# Side-chain replacements in an antibody Fv against a Bacillales glycosyl transferase

The surface this antibody covered on its target, a Bacillales glycosyl transferase (possibly one domain of it), had two parts: an N-terminal loop mixing charged and hydrophobic side chains, and a largely polar helical face. All structures and binding outcomes here came from computation, and none was measured.

Target: MEVRLFYRTQRDLATALNQLVDAYWQEEIKEDELIEGIKSMYEHNQEKLIKNNEFTKVVQQQSGKRRLAIVGKILEKEIG

Starting design: VH: QVQLQESGPGLVKPSQTLSLTCSFSGFSLSTSGVAVGWIRQPSGKGLEWLAYIYYDDDKYYNPSLKSRLTISKDTSKNQVSLKITSVTAADTAVYFCARLGSLSFTYWGQGTLVTVSS VL: DIQMTQSTSSLSASVGDRVTITCRASQRIKSYLAWYQQKPGKAVKLLIYYASRLHSGVPSRFSGSGSGTDYTLTISSLQQEDFATYFCQQNLRPNFTFGQGTKLEIK

Structure prediction before any mutation:
């Protein structure tokens, strides 16, 4: 699964994030691929994903609590 | 199996528009996350990124050249094109196209020389 | 813009030597750095991405390391086919920038 570096909007970023997490849940990608994709999405798109120490409103609305629990745990461990 | 091939005019006169085409095989620009970009190299010099275009038509240009550059794609033909307006001798270079993957330019063409000369 | 500097423009070494090529970024790039090999008349080849990850099909004698602003490419045992020019490139920001290149010449 190819993850693009830069996303134009928070909506596009959330769509890609959801596809990546869903692919992991469907066992289409391994945990290593999930971790690397999430790191890249954050580090290239920072304020589209996290602003003021919270996920952006668009990402919260589109991705939902279950996906963002996984994403948040990965980012806490790998970034910081 | 991924292959990219540049084609261009070889010689262009100053002030004209340089048009380049990248034809590729082994992947599709309809695939999510995929982009194709252009890089150039003047003789004996380093590499300079020009532009890239994503599968969804999102475009990025080198800011120092942005006013002169237009990138476009034809997904059905597996082609990406670059136009450079108002060329000068400074635009003489070998021009490469390359596939941009998740973290790098993973596959490159062999390049095509374009000379700007009166 | 993030400037990428390869302070050594050319380097001579013998087959079997350990060779290190350096690259410095003008600001922190968080390991979003790639290394490329260019030979005359051939397509440019990706060697290393994300500072230290070996691209598929690249010989294991190539390795990358570094963090922050300082990065290196190492060839652990130089082979005749490694005569080439090597470029670093950052892809943290959309305006991709390359180092000037280091030409490796084999004695």
């Amino acid at each position: 699964m190819e993850v693009r570096l830069f996303y134009r909007t928070q909506r596009d970023l959330a769509t890609a994030l959801n596809q990546l997490v869903d692919a992991y849940w469907q066992e289409e990608i391994k945990e290593d691929e999930l971790i690397e994709g999430i790191k890249s999405m954050y580090e290239h798109n920072q304020e589209k994903l996290i602003k003021n120490n919270e996920f952006t409103k668009v990402v919260q609305q589109q991705s939902g609590k279950r996906r963002l629990a996984i994403v948040g745990k990965i980012l806490e461990k790998e970034i910081g | 199996q991924v292959q990219l091939q540049e084609s261009g005019p070889g010689l262009v006169k100053p002030s004209q528009t340089l048009s380049l085409t990248c034809s590729f095989s082994g992947f599709s620009l309809s695939t999510s996350g995929v982009a194709v970009g252009w890089i150039r190299q003047p003789s004996g010099k380093g590499l300079e990124w020009l532009a890239y275009i994503y599968y969804d038509d999102d475009k990025y240009y080198n800011p120092s050249l942005k006013s002169r550059l237009t990138i476009s794609k034809d997904t059905s033909k597996n082609q990406v094109s670059l136009k450079i307006t108002s060329v000068t001798a400074a635009d003489t270079a070998v021009y490469f196209c390359a596939r941009l993957g998740s973290l790098s330019f993973t596959y490159w063409g062999q390049g095509t020389l374009v000379t700007v000369s009166s | 813009d993030i400037q990428m500097t390869q302070s050594t423009s050319s380097l001579s070494a013998s087959v079997g030597d350990r060779v290190t090529i350096t690259c410095r970024a003008s600001q922190r790039i968080k390991s979003y750095l790639a290394w490329y090999q260019q030979k005359p008349g051939k397509a440019v080849k990706l060697l290393i991405y994300y500072a230290s990850r070996l691209h598929s099909g690249v010989p294991s004698r190539f390795s990358g390391s570094g963090s922050g602003t300082d990065y290196t490419l190492t060839i652990s045992s130089l082979q005749q086919e490694d005569f080439a020019t090597y470029f670093c490139q950052q892809n943290l920001r959309p305006n991709f920038t390359f180092g000037q290149g280091t030409k490796l010449e084999i004695k």

Numbering is sequential along each chain. Antibody residues are marked VH or VL, and unmarked residues belong to the target.

At the start, VH met the loop's charged Glu2, Arg4 and Arg8, VL lay against the helical face, and both chains touched Phe6. Each trial was made from the working design, the best so far, and compared with it.

## Trial 1: VL arginine 53 to glutamine, leucine 92 to histidine and phenylalanine 96 to arginine

Predicted affinity was lower, and the replacements were dropped. VL Arg53 in CDR-L2 had formed a salt bridge with Glu36. In CDR-L3, VL Phe96 had rested against Leu5 and Phe6, while VL Leu92 only grazed the target. Removing a charge pair and putting a charge beside hydrophobic residues could both have hurt, but the variant could not be placed reliably.

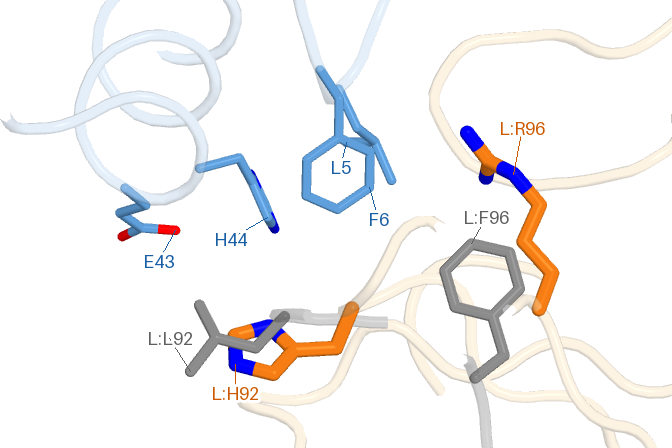
VL leucine 92 to histidine and phenylalanine 96 to arginine, with old side chains gray, new ones orange, and the target's Leu5, Phe6, Glu43 and His44 blue. Dashes in these pictures mark polar contacts in a single prediction; the description keeps to bonds found in a majority of the models.

## Trial 2: VH serine 102 to lysine and VL asparagine 91 to glutamate

This pair lowered predicted affinity and was discarded. VH Ser102 in CDR-H3 had hydrogen-bonded to Glu2 and the Val3 backbone. VL Asn91 had touched Leu5 and made a backbone hydrogen bond to His44. Longer side chains may have fitted poorly, although no dependable structure showed this.

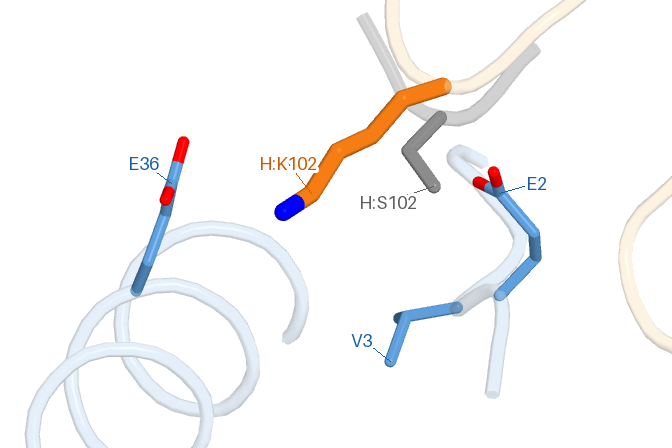
VH serine 102 to lysine, with Glu2, Val3 and Glu36.

## Trial 3: VH tyrosine 54 to isoleucine

Isoleucine gave lower predicted affinity, so tyrosine stayed. This CDR-H2 ring had lain against Arg4. A flat aromatic face generally suits arginine's planar charged group better than a branched aliphatic chain does, a plausible explanation, though the variant's placement was uncertain.

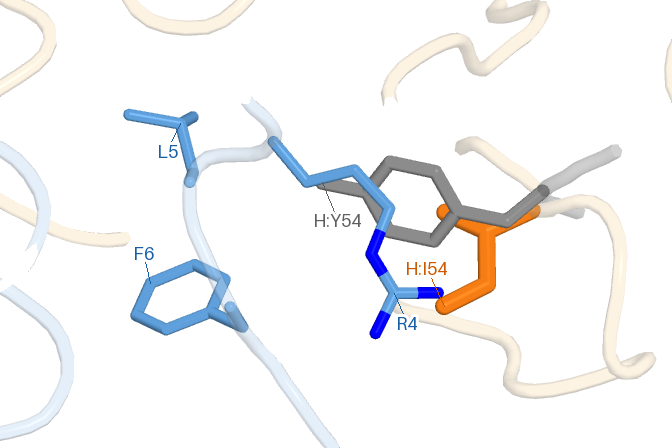
VH tyrosine 54 to isoleucine, with Arg4, Leu5 and Phe6.

## Trial 4: VL tyrosine 50 to leucine and phenylalanine 96 to valine

Predicted affinity came out lower, and neither replacement was kept. Leucine could not reproduce the hydrogen bond from VL Tyr50 to Lys39, and valine offered less reach toward Leu5 and Phe6. The new contacts were unresolved, and the two effects could not be separated.

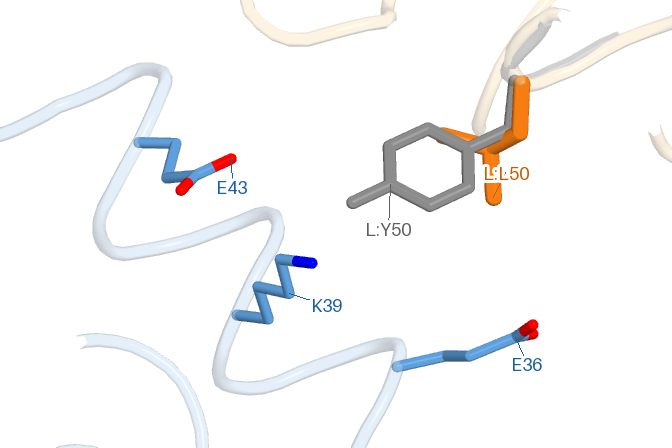
VL tyrosine 50 to leucine, with Glu36, Lys39 and Glu43.

## Trial 5: VH tyrosine 60 to tryptophan

Predicted affinity was much higher, and tryptophan entered the working design. At this CDR-H2 position, tyrosine had contacted Phe6, whereas tryptophan covered both Phe6 and Arg8. Its broader ring probably helped by serving an aromatic neighbour and an arginine at once. A close approach between the like charges of VH Asp56 and the target's Asp12 also disappeared.

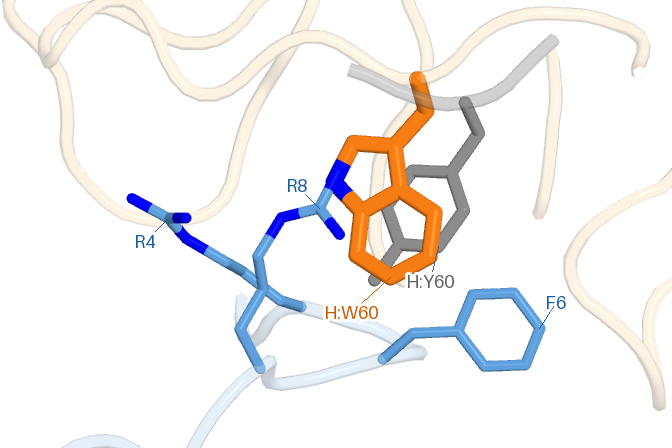
VH tyrosine 60 to tryptophan, with Arg4, Phe6 and Arg8.

## Trial 6: VH leucine 103 to tyrosine and VL asparagine 91 to aspartate

Together these gave higher predicted affinity, and both were carried forward. VH Leu103 in CDR-H3 had lacked a consistent partner, but tyrosine hydrogen-bonded to Glu36. VL Asp91 preserved the contacts with Leu5 and His44, while VH Asp58 lost its packing against Arg8. The added hydroxyl was a plausible source of the gain, but it was not tested alone.

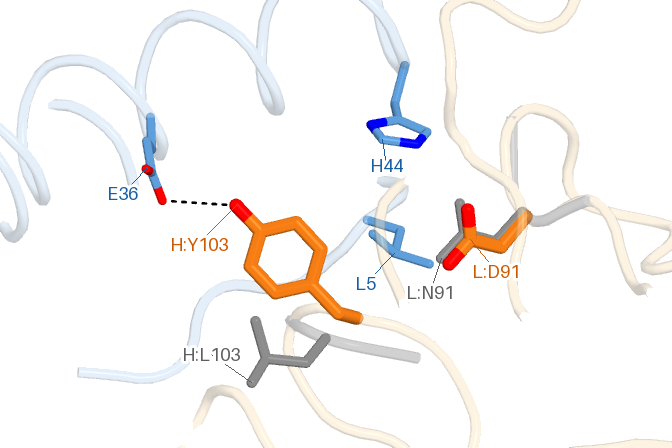
VL asparagine 91 to aspartate and VH leucine 103 to tyrosine, with Leu5, Glu36 and His44.

## Trial 7: VH tyrosine 55 to glycine, with VL leucine 92 to tyrosine and proline 94 to glutamate

Predicted affinity was higher, so all three joined the working design. VL Tyr92 hydrogen-bonded to Gln46, where leucine had only brushed the target, and VL Glu94 touched Phe6 as proline had. VH Gly55 gave up a marginal contact with Arg4, and VH Ser32 lost a backbone hydrogen bond to that arginine. Reaching Gln46 may have outweighed those losses, though the gain belonged to the set.

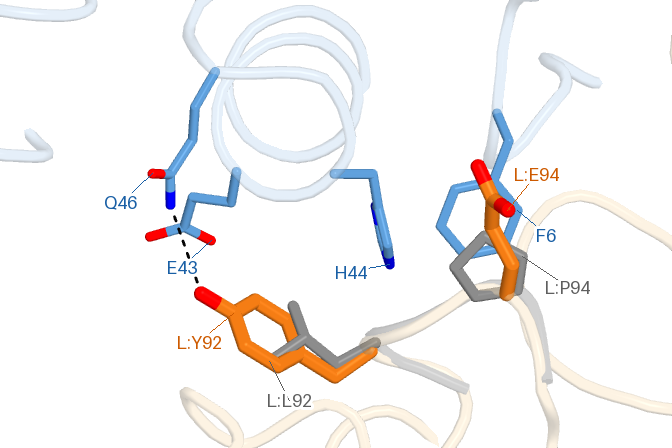
VL leucine 92 to tyrosine and proline 94 to glutamate, with Phe6, Glu43, His44 and Gln46.

## Trial 8: VH glycine 101 to serine, with VL tyrosine 50 to aspartate and tyrosine 92 to histidine

The combination had lower predicted affinity and was set aside. VL Asp50 lost the Lys39 hydrogen bond and put a negative charge near Glu36, probably repelling it. The shorter VL His92 no longer bonded to Gln46. VH Ser101 remained peripheral, but neighbouring VH Ser102 lost its backbone-mediated bonds with Glu2 and Val3, and VH Val34 left Glu2.

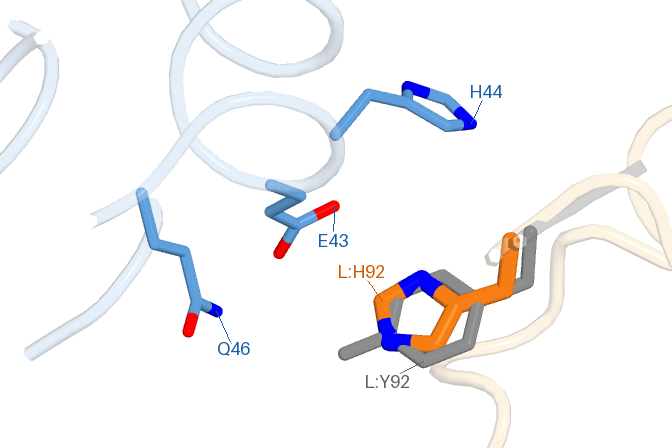
VL tyrosine 92 to histidine, with Glu43, His44 and Gln46.

## Trial 9: VH tyrosine 54 to lysine, with VL lysine 30 to leucine and arginine 53 to lysine

Predicted affinity was much lower, and the working design stood. VH Lys54 put a positive charge where a ring had met Arg4, VL Leu30 removed one beside Glu43, and VL Lys53 altered the salt-bridge partner of Glu36. Poorer charge matching was a reasonable suspicion, but no trustworthy arrangement of the complex emerged.

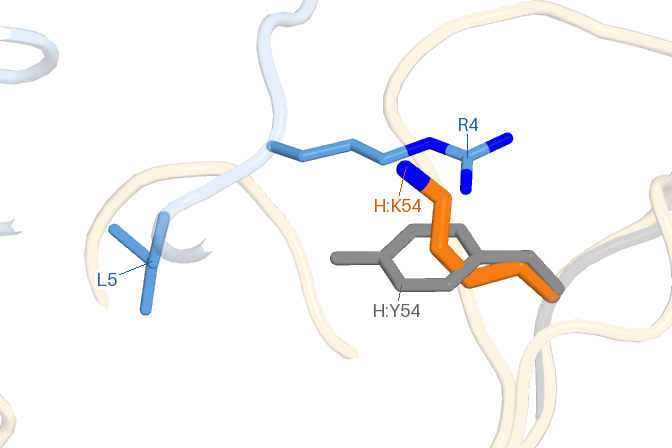
VH tyrosine 54 to lysine, with Arg4 and Leu5, the variant laid onto the earlier design's pose.

## Trial 10: VH aspartate 58 to leucine and serine 102 to arginine, with VL aspartate 91 to glutamine

These replacements lowered predicted affinity and were not adopted. VH Leu58 still touched Arg8 but lost the salt bridges to Arg4 and Arg8. VH Arg102 leaned on Val3 without pairing with Glu2, and serine's hydrogen bonds vanished. VL Gln91 kept the His44 bond but lost Leu5. Any of these losses could have contributed.

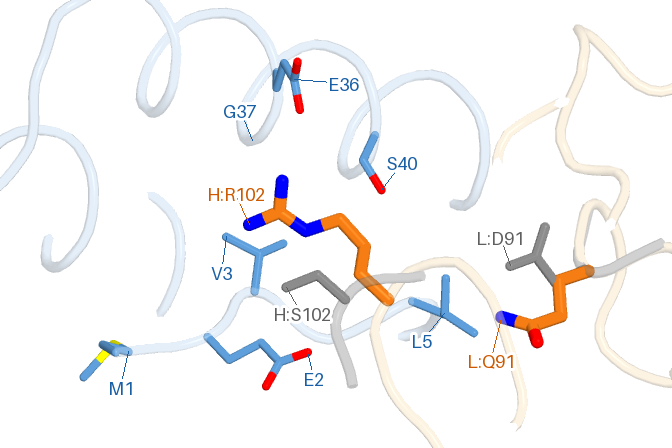
VH serine 102 to arginine and VL aspartate 91 to glutamine, with target residues including Glu2, Val3, Leu5 and Glu36.

## Trial 11: VH serine 102 to isoleucine and VL aspartate 91 to asparagine

Much lower predicted affinity ruled this pair out. VH Ile102 exchanged the hydrogen bonds to Glu2 and Val3 for nonpolar contact with Val3, and VH Val34 lost Glu2. VL Asn91, the starting residue, made the same contacts as aspartate. That pointed toward the missing serine, although the charge change in VL could also have mattered.

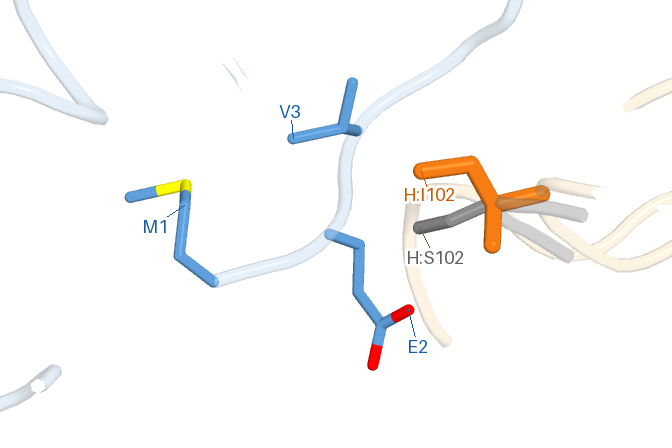
VH serine 102 to isoleucine, with Met1, Glu2 and Val3.

## Trial 12: VL tyrosine 32 to asparagine

With asparagine, predicted affinity was lower, so tyrosine remained. This CDR-L1 ring had covered Glu43 and His44 while hydrogen-bonding to Glu43. Asparagine bonded to His44 and the Glu43 backbone but lost the packing. VH gained some contacts, while the links from VL Tyr50 to Lys39 and VL Arg53 to Glu36 broke, suggesting that the ring helped seat VL on the helix.

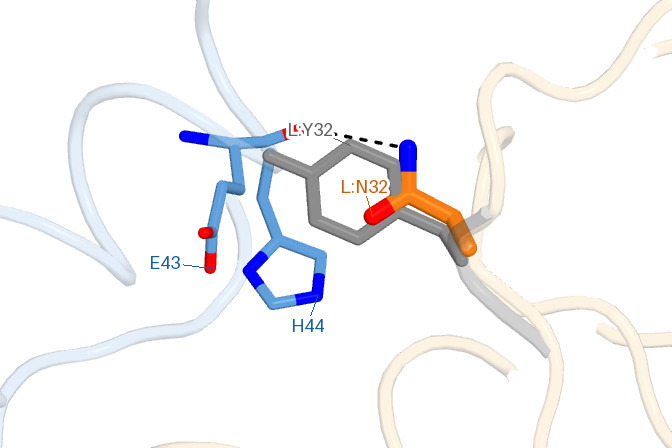
VL tyrosine 32 to asparagine, with Glu43 and His44, the old binder laid onto the new pose.

## Trial 13: VL tyrosine 32 to tryptophan and phenylalanine 96 to valine

Predicted affinity was about the same, and the working design was retained. VL Trp32 kept a hydrogen bond to Glu43 and lay against Ser40 and His44, while VL Val96 lost steady contact with Leu5 and Phe6. Either both replacements were tolerated or one offset the other.

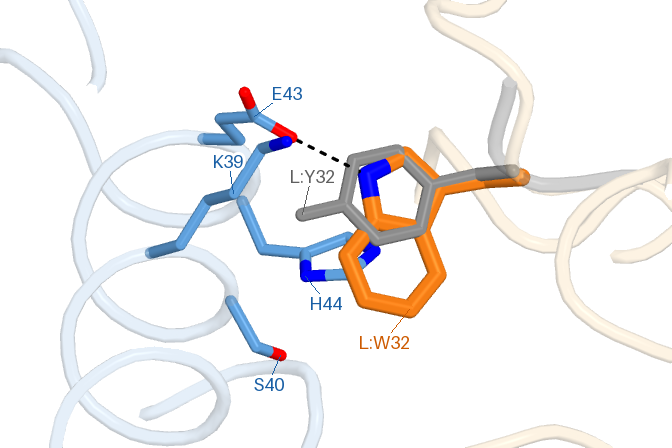
VL tyrosine 32 to tryptophan, with Lys39, Ser40, Glu43 and His44.

## Trial 14: VH aspartate 58 to histidine and arginine 99 to asparagine, with VL arginine 53 to leucine

Predicted affinity fell much lower, and all three were rejected. VH His58 touched Tyr7 and Arg8 without aspartate's salt bridges, and VL Leu53 lost the bridge to Glu36. VH Trp60 also came away from Phe6 and Tyr7, and VH Lys59 lost its backbone bond to Arg8. VH Arg99 had by then only skimmed Glu2, so the other losses seemed likelier causes.

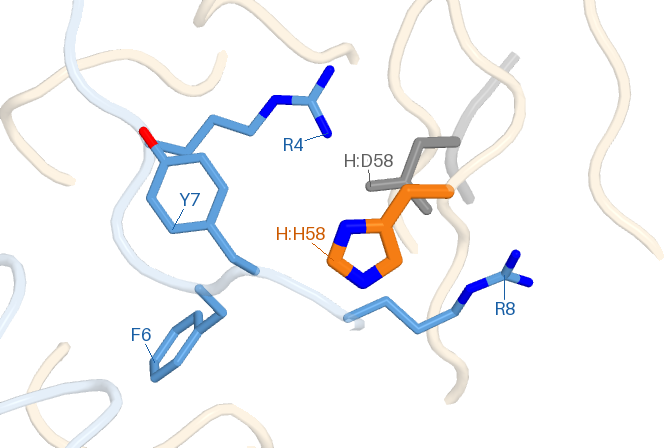
VH aspartate 58 to histidine, with Arg4, Phe6, Tyr7 and Arg8.

## Trial 15: VH glycine 33 to alanine

Alanine left predicted affinity essentially unchanged and was not kept. Its methyl group firmed up faint CDR-H1 contacts with Glu2 and Val3, and VH Ser32 regained its backbone bond to Arg4. However, Glu2 lost its contact with VH Val34 and its bond to the VH Ser102 side chain, so the changes may have cancelled.

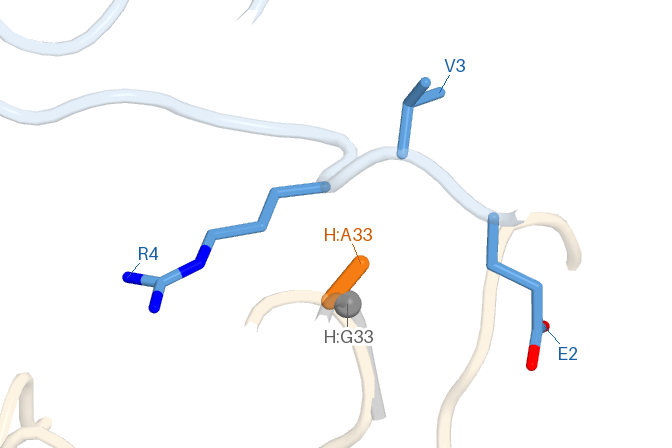
VH glycine 33 to alanine, with Glu2, Val3 and Arg4.

## Trial 16: VH glycine 101 to valine and serine 102 to tyrosine, with VL lysine 30 to threonine

This set gave much lower predicted affinity and was dropped. VH Tyr102 pressed against Val3 and Ser40 without serine's hydrogen bonds, VH Val101 hardly reached Glu2, and VL Thr30 retained little of lysine's contact with Glu43. Added bulk in CDR-H3 probably made a poor substitute for a close polar fit.

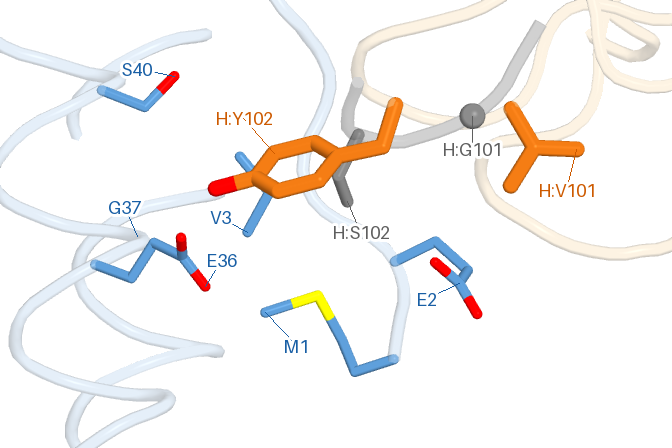
VH serine 102 to tyrosine and glycine 101 to valine, with target residues including Glu2, Val3, Glu36 and Ser40.

## The final design

The best design came from trial 7, with much higher predicted affinity than the start and a confidently modelled interface. It had acquired VH Gly55, Trp60 and Tyr103, and VL Asp91, Tyr92 and Glu94. The bond from VH Tyr103 to Glu36 was not among its steady contacts, leaving that residue's role uncertain.

Final design: VH: QVQLQESGPGLVKPSQTLSLTCSFSGFSLSTSGVAVGWIRQPSGKGLEWLAYIYGDDDKWYNPSLKSRLTISKDTSKNQVSLKITSVTAADTAVYFCARLGSYSFTYWGQGTLVTVSS VL: DIQMTQSTSSLSASVGDRVTITCRASQRIKSYLAWYQQKPGKAVKLLIYYASRLHSGVPSRFSGSGSGTDYTLTISSLQQEDFATYFCQQDYRENFTFGQGTKLEIK

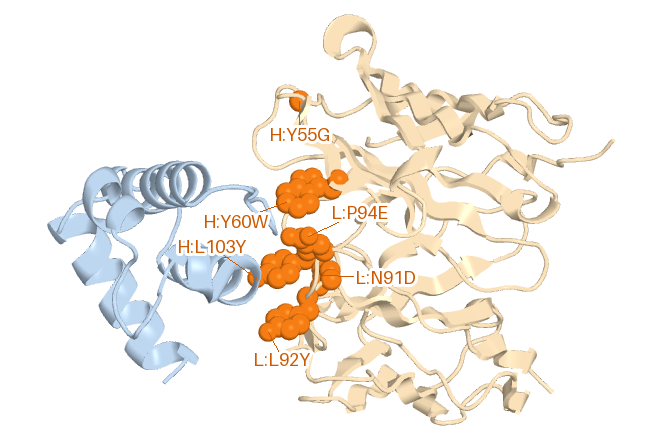
The final complex, with the target pale blue, the binder pale orange and side chains that differ from the start as orange spheres.

## What this target wants from a binder

Along the target's loop, the predictions favored aromatic rings beside acids: VH Tyr54 on Arg4, VH Trp60 across Phe6, Tyr7 and Arg8, and VH Asp56 and Asp58 pairing with the arginines. Tryptophan was the only gain isolated to a single replacement. Near Glu2 and Val3 they favored small, hydrogen-bonding VH Ser102. Every larger residue there accompanied lower predicted affinity, though always alongside other replacements.

On the helical face, they favored a hydrogen-bonding aromatic at VL position 32, VL Tyr50 for Lys39, VL Tyr92 for Gln46, and positively charged VL Arg53 opposite Glu36. They argued against removing the rings at VH 54 or VL 32 and, less directly, against placing an acid beside Glu36 or trading salt bridges and hydrogen bonds for bulk alone.